Antibody Fv designs against a DUF2089 family protein

A proline set in a helix, just after a tyrosine, is the landmark of this site on a DUF2089 family protein from the Terrabacteria group. The sequence shown may be just one domain of that protein.

Target: MNMKNVPEWVLALETEDMEFIKNFVLKSGSLKEIATLYGVSYPTVRLKLDRLIEKIKINDAADNEEFIKFIKKLSIEDRISVEDAKLIIEKYKQEKDEE

Starting Fv: VH: QVHLEESGGGLVKPGGSLRLSCVASGFTFRNYGISWIRQAPGKGLEWLSYIVIKLNLTSNADSMKGRFTISRDNARSSLYLQVHSLRVEDTAVYYCARASQMNSKGDDAFTHWGQGTLVTVSS VL: QSALTQPPSASGTPGQRVTISCSGSSSNTGIYGVHWYQQLPGTAPKLLIYSNNKRPSGVPDRFSGSRSGTSASLAISGLRSEDEADYYCAAIDEKTALWVFGTGTKVTVL

Folding the sequences together gives this model.
Amino acid sequence: MNMKNVPEWVLALETEDMEFIKNFVLKSGSLKEIATLYGVSYPTVRLKLDRLIEKIKINDAADNEEFIKFIKKLSIEDRISVEDAKLIIEKYKQEKDEE
Amino acid sequence: QVHLEESGGGLVKPGGSLRLSCVASGFTFRNYGISWIRQAPGKGLEWLSYIVIKLNLTSNADSMKGRFTISRDNARSSLYLQVHSLRVEDTAVYYCARASQMNSKGDDAFTHWGQGTLVTVSS
Amino acid sequence: QSALTQPPSASGTPGQRVTISCSGSSSNTGIYGVHWYQQLPGTAPKLLIYSNNKRPSGVPDRFSGSRSGTSASLAISGLRSEDEADYYCAAIDEKTALWVFGTGTKVTVL
């Protein structure tokens, strides 16, 4: 595989994210089977999947600034609330537009 | 066998900080969900956080956001809870507990608990 | 987080049956199991019942659990003095993946 052609969203994934994606495909998308495989509850697996989807969306978006990516990452990692992340991003965009 | 041991509790003044530790043994640390759970004197159990290392996943109660930080040292099979800006209401016994899957439907329970470490926040 | 609601206390004489309710919502007493923990005075909690009605190895069959709708129940048959403890229900919220404990019930043996 030529590493120069790897999409940005793939490069943003941690080892555990890549393992989860592999297992998700191998189990044909069955979250029940994934929960059994990881030894955790179904809601825990659903939370992981939802956060992974958002991480991929953020890093696959054509018009993403590094600051906005950083704020969204903090929300995905449950370090700030979604509401706080939205407010920070809105304020940042307002100040940027006012130059 | 499976053992969890908390430490780092003690007497601290309001506004102080503490780092609590949970050392795990007798199981593969990264394979299980582990939680911090606290209990104020004479009160009930309050879940604080849950971490699953092999998923790279942490889930936190709202009460943790802003003042509590969870971290780990996989080489030492240790989980940490850093508590900042301590308040009197943070006085509690802090437990760590291992979750285990109880059935094939992905249902888990806290099957193993440490004995707890007491944090007392007082002038 | 919403707590699961339990009565603050329950009591009985030796040999009696005591029941403890646990009331929640559809998301935290939904399709995933309700668990029960026993906490003897001065000790850490211990898993008593899992997945609504299952007993771990070593738990006497006089402890039983059930669930109906958004409510769960723990029953202690043949009450003994050693059953004097605090009892907590617990579940994971299916929408948030947050763990929720009940408010706790102190069982006194008269």
């Amino acid at each position: 595989m030529n590493m120069k052609n790897v999409p940005e969203w793939v490069l943003a994934l941690e080892t555990e994210d890549m393992e989860f994606i592999k297992n998700f495909v191998l189990k044909s998308g069955s979250l029940k089977e994934i929960a059994t495989l990881y030894g955790v509850s179904y809601p825990t697996v659903r939370l992981k999947l939802d956060r992974l989807i958002e991480k991929i969306k953020i890093n696959d978006a054509a018009d993403n600034e590094e600051f906005i990516k950083f704020i969204k990452k903090l929300s995905i990692e449950d370090r700030i609330s979604v509401e706080d992340a939205k407010l920070i991003i809105e304020k940042y965009k307002q100040e940027k537009d006012e130059e | 066998q499976v053992h969890l041991e908390e430490s780092g509790g003690g007497l601290v003044k309001p506004g102080g900080s503490l780092r609590l530790s949970c050392v795990a043994s007798g199981f593969t640390f990264r394979n299980y969900g582990i939680s911090w759970i606290r209990q104020a004197p004479g009160k009930g159990l309050e879940w604080l956080s849950y971490i699953v290392i092999k998923l790279n996943l942490t889930s936190n109660a709202d009460s943790m956001k802003g003042r509590f930080t969870i971290s780990r040292d996989n080489a030492r099979s240790s989980l940490y809870l850093q508590v900042h800006s301590l308040r009197v209401e943070d006085t509690a016994v802090y437990y760590c507990a291992r979750a285990s899957q109880m059935n094939s439907k992905g249902d888990d329970a806290f099957t193993h608990w440490g004995q707890g470490t007491l944090v007392t926040v007082s002038s | 987080q919403s707590a699961l609601t339990q009565p603050p206390s329950a009591s009985g004489t030796p040999g009696q049956r005591v029941t403890i309710s646990c009331s929640g919502s559809s998301s935290n007493t939904g399709i995933y199991g309700v668990h029960w923990y026993q906490q003897l005075p001065g000790t850490a909690p211990k898993l008593l019942i899992y997945s609504n009605n299952k007993r771990p190895s070593g738990v006497p069959d006089r402890f039983s659990g059930s669930r109906s709708g958004t409510s769960a129940s723990l029953a202690i048959s043949g009450l003994r003095s050693e059953d004097e403890a605090d009892y907590y229900c617990a579940a994971i919220d299916e929408k948030t993946a947050l763990w929720v404990f009940g408010t706790g019930t102190k069982v006194t043996v008269l």

All structures and outcomes here are computed, not measured, and real binding may differ. Numbering runs sequentially along each chain. Binder residues are marked VH or VL, and unmarked residues belong to the target.

At the start, VL touches Tyr42 and that proline, Pro43. The VH CDR-H2 loop lies against Phe20, Tyr38 and the helix carrying Leu47, Lys48 and Arg51, while CDR-H3 follows the stretch from Ala35 to Tyr42. Each design makes one swap in the incumbent, the best design so far, and is compared with it.

Q: What does VL Tyr32→Arg do in CDR-L1?

A: The design ties with the incumbent, which stays. Arginine rests against Tyr42 and Pro43 just as tyrosine does, so an aromatic ring seems unnecessary for this contact.

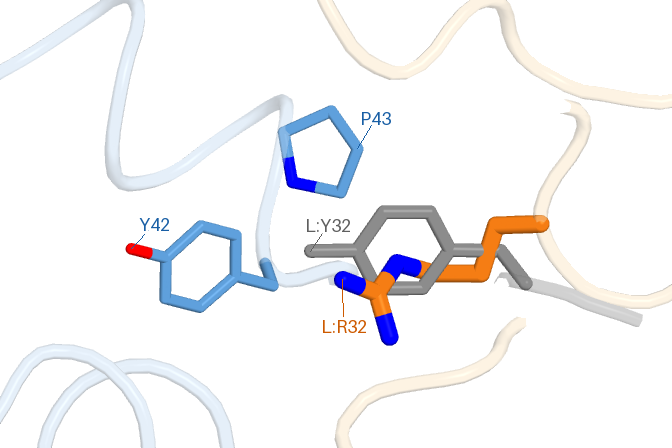
VL Tyr32→Arg beside Tyr42 and Pro43, with the old side chain gray, the new one orange and target residues blue. Throughout, dashed lines are the polar contacts of just the one model drawn; the text follows the consensus of the predictions, so the two can differ.

Q: How does VH Leu55→Gln fare in CDR-H2?

A: It is strongly disfavored by the calculation. Leucine nestles against Phe20, Tyr38 and Lys48, and its backbone hydrogen-bonds to Lys48. With glutamine, no reliable binding arrangement emerges. A polar amide probably pays too much to shed its water among these aromatic rings.

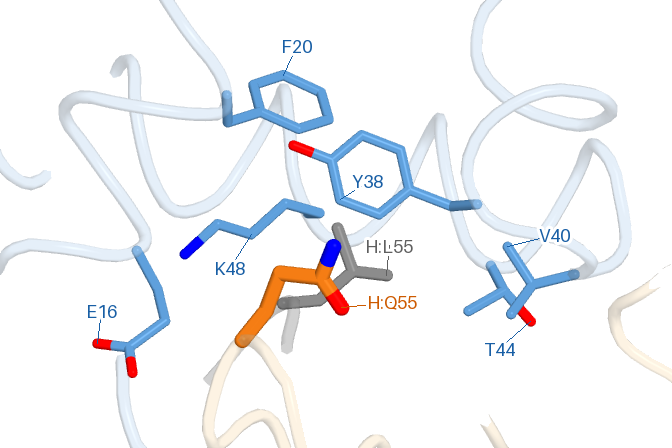
VH Leu55→Gln overlaid on the earlier pose, near Phe20, Tyr38 and Lys48.

Q: What follows from VH Leu57→Asn in the same loop?

A: The design underperforms in silico. Leucine spans Thr44, Leu47, Lys48 and Arg51, whereas asparagine keeps the Lys48 contact and hydrogen-bonds to Arg51. That bond apparently cannot replace the lost nonpolar packing.

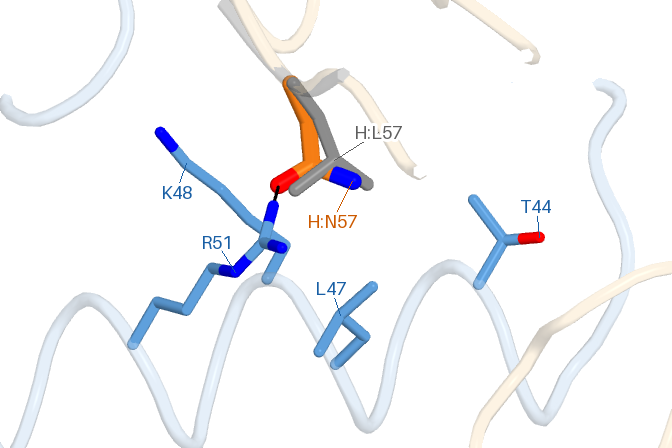
VH Leu57→Asn with Thr44, Leu47, Lys48 and Arg51.

Q: What happens with VH Gly106→Phe in CDR-H3?

A: The calculation disfavors it. Glycine pairs its backbone with those of Ser41 and Tyr42, while phenylalanine lies against Lys32, Ala35 and Thr36 instead. Adding a side chain may prevent the close approach that glycine allows.

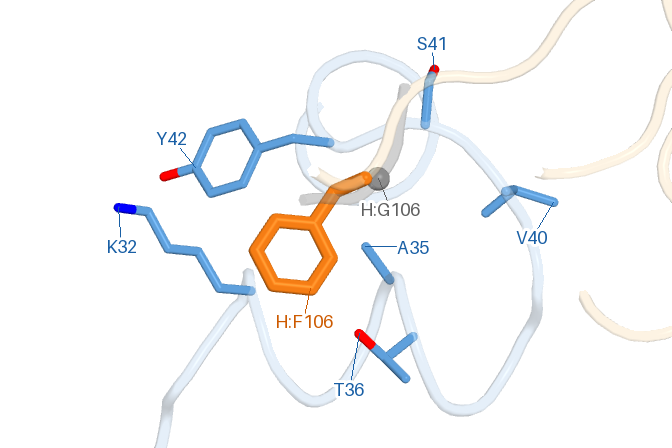
VH Gly106→Phe with Lys32, Ala35, Thr36, Ser41 and Tyr42.

Q: How does VL Tyr32→Asp compare?

A: It comes out about level, and the incumbent stands. Packing against Tyr42 and Pro43 dwindles to a brush with Ser41 and Pro43, and VH Gly106 loses its bond to Tyr42. Neither contact appears indispensable.

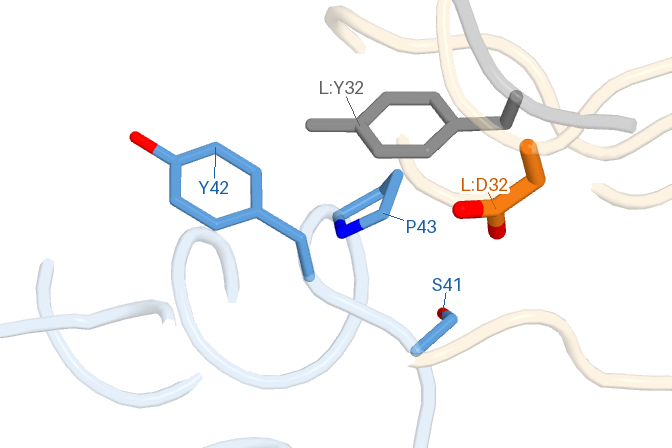
VL Tyr32→Asp beside Ser41, Tyr42 and Pro43.

Q: What is the effect of VH Asp108→Arg in CDR-H3?

A: The design underperforms badly in silico. Aspartate fits against Val40 and Ser41 and hydrogen-bonds to the Ser41 backbone, but the arginine variant cannot be placed with confidence. A short carboxylate is well suited to accepting a backbone hydrogen bond, and a long cation is probably a poor stand-in.

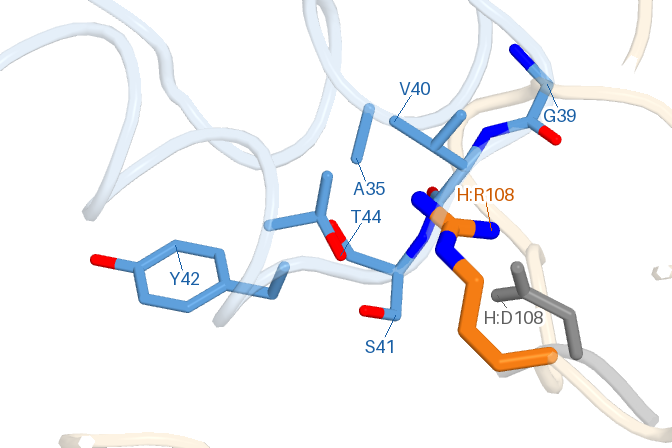
VH Asp108→Arg overlaid on the earlier pose, near Val40, Ser41 and Tyr42.

Q: Where does VH Leu57→Pro lead?

A: It is heavily disfavored by the calculation. Leucine's packing along the helix from Thr44 to Arg51 gives way to an uncertain pose. Proline is nonpolar, but it has little reach and restricts the backbone, so it may distort CDR-H2.

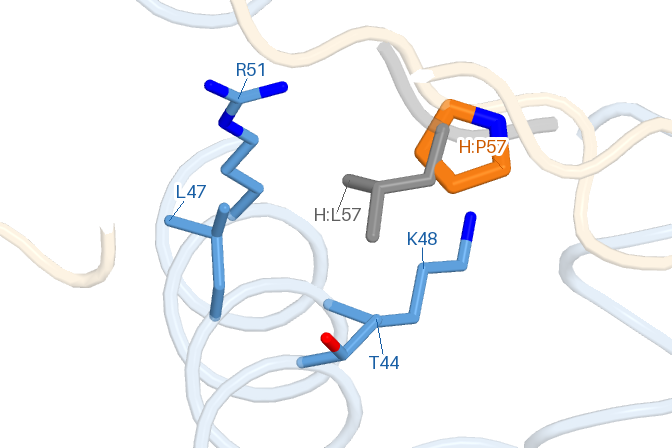
VH Leu57→Pro overlaid on the earlier pose, near Thr44, Leu47, Lys48 and Arg51.

Q: What comes of VH Ser59→Phe in CDR-H2?

A: This design underperforms in silico. Serine only grazes Leu47 and Asp78, while phenylalanine packs against Leu47. That looks like a sensible hydrophobic pairing, and the contacts leave the setback unexplained.

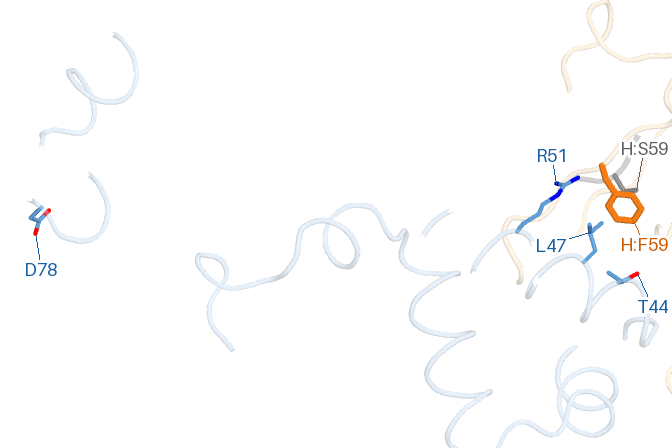
VH Ser59→Phe with Thr44, Leu47, Arg51 and Asp78.

Q: What does the calculation make of VL Tyr32→Lys?

A: It disfavors the swap. Lysine gives up Tyr42 and Pro43 and finds no lasting partner. VH Gln101 also loses its hydrogen bonds to the Ala35 and Val40 backbones, and VH Gly106 its bond to Tyr42. Since arginine is tolerated, this wider loosening of CDR-H3 is a likelier cause than positive charge.

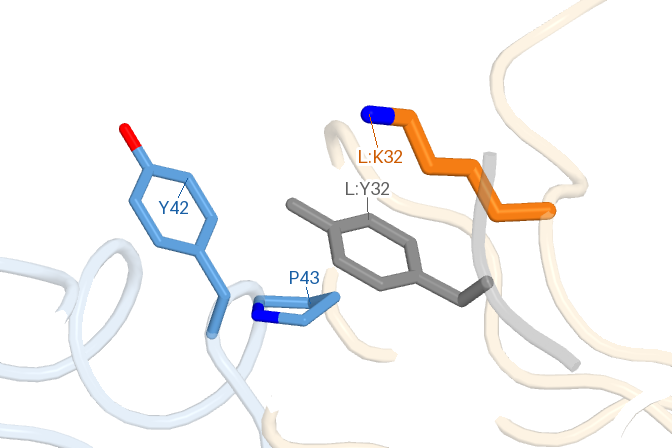
VL Tyr32→Lys beside Tyr42 and Pro43.

Q: How does VH Asp108→Phe turn out?

A: It underperforms by a wide margin in silico. The ring merely skims Ser41, losing aspartate's backbone bond and its Val40 contact. VH Gln101 loses its bonds to Ala35 and Val40, and VH Ser104 its bond to Thr36. New contacts elsewhere, including VH Asn56 with Glu14, do not compensate. Bulk here seems to unseat CDR-H3.

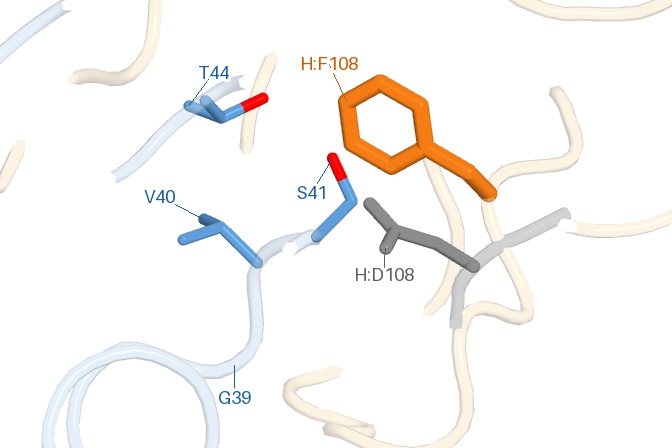
VH Asp108→Phe with Gly39, Val40, Ser41 and Thr44.

Q: What is the result of VH Leu57→Glu?

A: The swap is disfavored by the calculation. Glutamate forms salt bridges with Lys48 and Arg51, and VH Asn56 gains a bond to Glu14, but leucine's contacts with Thr44 and Leu47 vanish. As with asparagine, nonpolar coverage appears to be worth more than polar pairing.

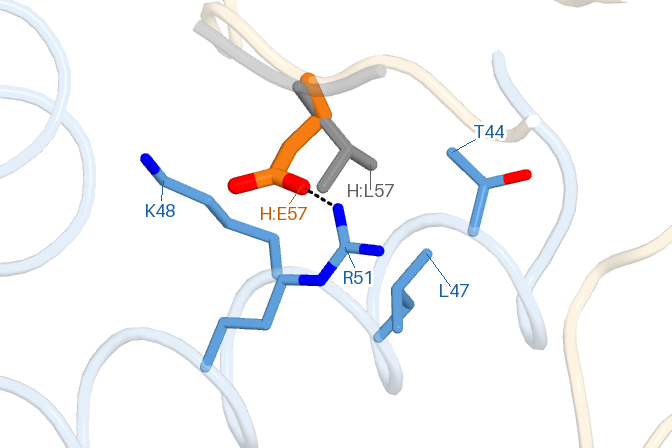
VH Leu57→Glu with Thr44, Leu47, Lys48 and Arg51.

Q: What does VH Lys54→Arg do in CDR-H2?

A: The design outperforms the incumbent in silico and replaces it. Lysine only lies against Tyr38. Arginine keeps that contact, forms a salt bridge with Glu19 and hydrogen-bonds to the Leu37 backbone. Its broad guanidinium group can serve several partners at once, which plausibly explains the gain. VH Leu55 also reaches Val40, though VH Gly106 loses its bond to Tyr42.

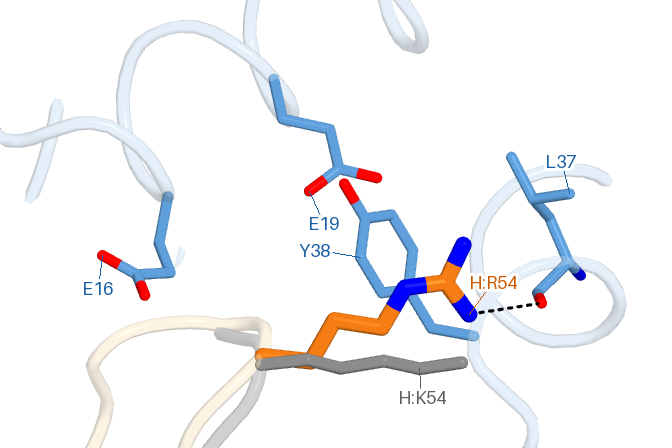
VH Lys54→Arg with Glu16, Glu19, Leu37 and Tyr38.

Q: With VH Arg54 carried forward, how does VH Asp108→Tyr fare?

A: The calculation disfavors it. Aspartate's Val40 packing and Ser41 backbone bond give way to glancing contacts with Gly39, Val40, Ser41 and Thr44. The interface shifts: VH Met102 takes over Gly39 from VH Gln101, VH Arg72 pairs with Glu16, and VH Leu55 leaves Val40. Again, a large side chain seems unable to do aspartate's job.

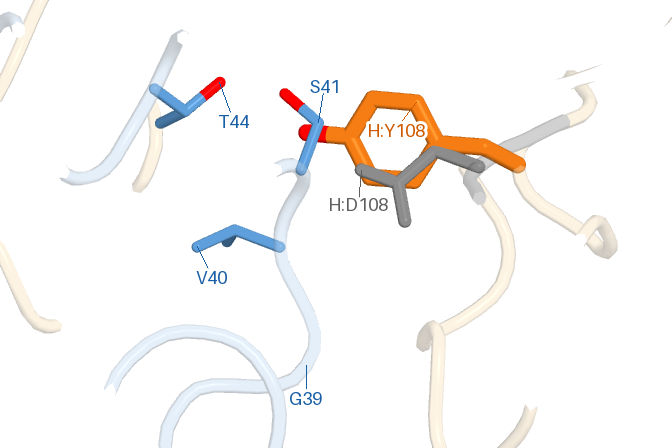
VH Asp108→Tyr with Gly39, Val40, Ser41 and Thr44.

Q: What happens with VH Leu57→Asp?

A: The design underperforms severely in silico. Where leucine covers Thr44, Leu47, Lys48 and Arg51, aspartate yields no dependable pose. It presumably sacrifices the nonpolar packing while being too short to reproduce glutamate's salt bridges.

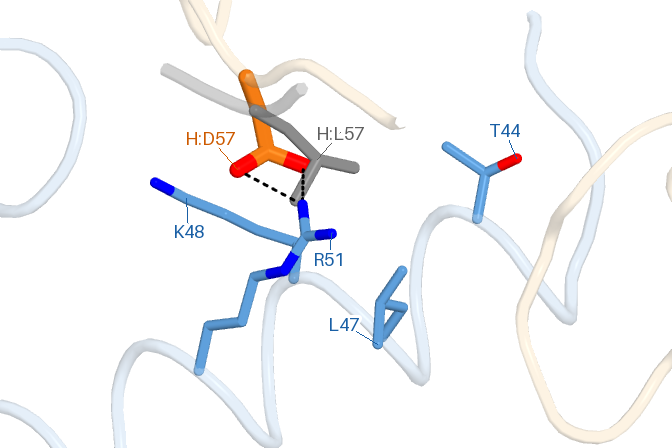
VH Leu57→Asp overlaid on the earlier pose, near Thr44, Leu47, Lys48 and Arg51.

Q: How does VH Leu55→Met compare?

A: The calculation has no real preference, so leucine stays. Methionine keeps the contacts with Phe20, Tyr38, Val40 and Lys48, retains the backbone bond and adds Thr44. Set beside glutamine, this suggests that hydrophobic character matters more here than exact shape.

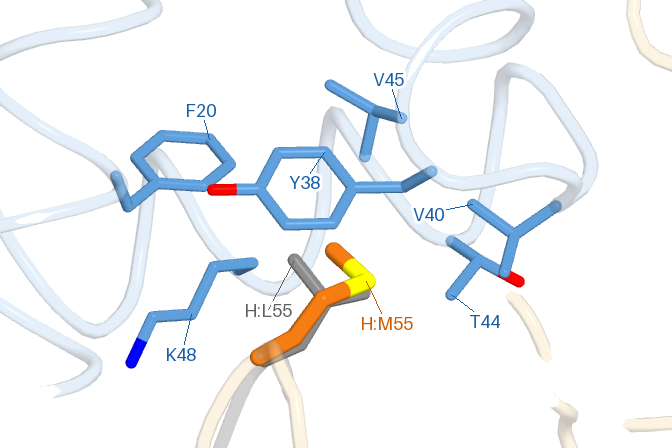
VH Leu55→Met with Phe20, Tyr38, Val40, Thr44 and Lys48.

Q: What follows from VH Ser104→Asp in CDR-H3?

A: It is favored by the calculation and becomes the incumbent. Serine's backbone hydrogen-bonds to Thr36, whereas aspartate hardly meets that residue. Meanwhile, VH Gly106 regains its backbone bond with Tyr42. The benefit may come through the loop's shape, since aspartate's own contacts do not account for it.

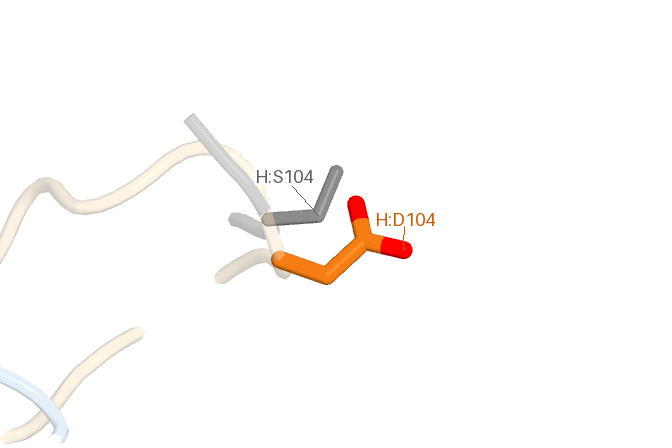
VH Ser104→Asp, with no target residue near enough to be drawn.

Q: With VH Arg54 and VH Asp104 in place, what does VH Gly106→Val do?

A: It is sharply disfavored by the calculation. Glycine's backbone bond with Tyr42 disappears, and valine makes no sustained contact. VH Asp108 engages Ser41 more closely, but VH Arg30 parts from Glu16, VH Leu55 from Val40 and VH Asn56 from Asp17. As with phenylalanine, a side chain here may force the loop to sit differently.

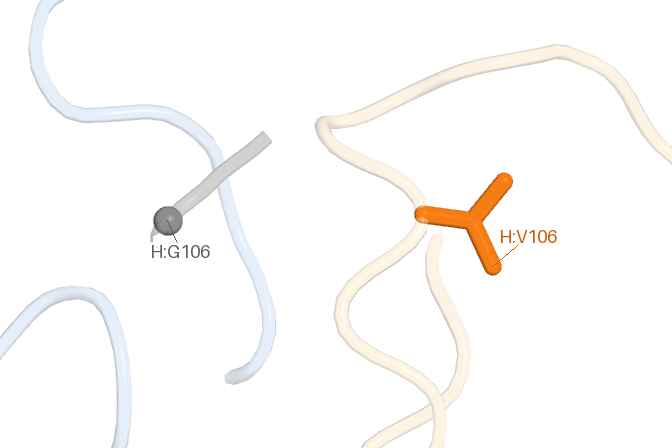
VH Gly106→Val, with the old binder overlaid on the new pose and no target residue near enough to be drawn.

The best design overall carries VH Lys54→Arg and VH Ser104→Asp. It far outperforms the starting Fv in silico, and its interface is predicted with confidence.

Final Fv: VH: QVHLEESGGGLVKPGGSLRLSCVASGFTFRNYGISWIRQAPGKGLEWLSYIVIRLNLTSNADSMKGRFTISRDNARSSLYLQVHSLRVEDTAVYYCARASQMNDKGDDAFTHWGQGTLVTVSS VL: QSALTQPPSASGTPGQRVTISCSGSSSNTGIYGVHWYQQLPGTAPKLLIYSNNKRPSGVPDRFSGSRSGTSASLAISGLRSEDEADYYCAAIDEKTALWVFGTGTKVTVL

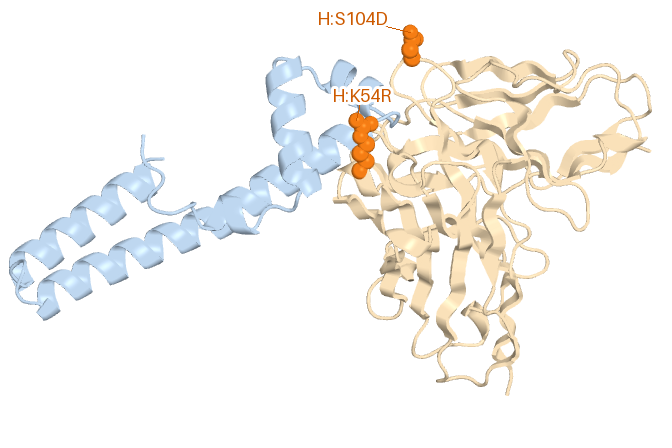
The final complex, with the target pale blue, the binder pale orange and the changed side chains as orange spheres.

The predictions favor a binder built around hydrophobic side chains in CDR-H2. Leucine or methionine suits VH 55, against Phe20, Tyr38 and Val40, and leucine suits VH 57, against Leu47, Lys48 and Arg51. Arginine is preferred to lysine at VH 54, where the final model keeps the Tyr38 contact and the Leu37 backbone bond, though not the Glu19 salt bridge. Around this core, VH Arg30 pairs with Glu16, VH Asn56 bonds to Asp17, and the VH Thr58 backbone bonds to Arg51.

In CDR-H3, the predictions favor glycine at VH 106 beside Tyr42, a compact aspartate at VH 108 against Val40, and aspartate at VH 104. VL Tyr32, VL Ile92 and VL Ala97 cover Pro43, and VL 32 also tolerates arginine or aspartate.

They argue against glutamine at VH 55, polar residues or proline at VH 57, added bulk at VH 59, VH 106 or VH 108, and lysine at VL 32. On this target, a new salt bridge or a larger ring is not in itself a reason to expect tighter binding.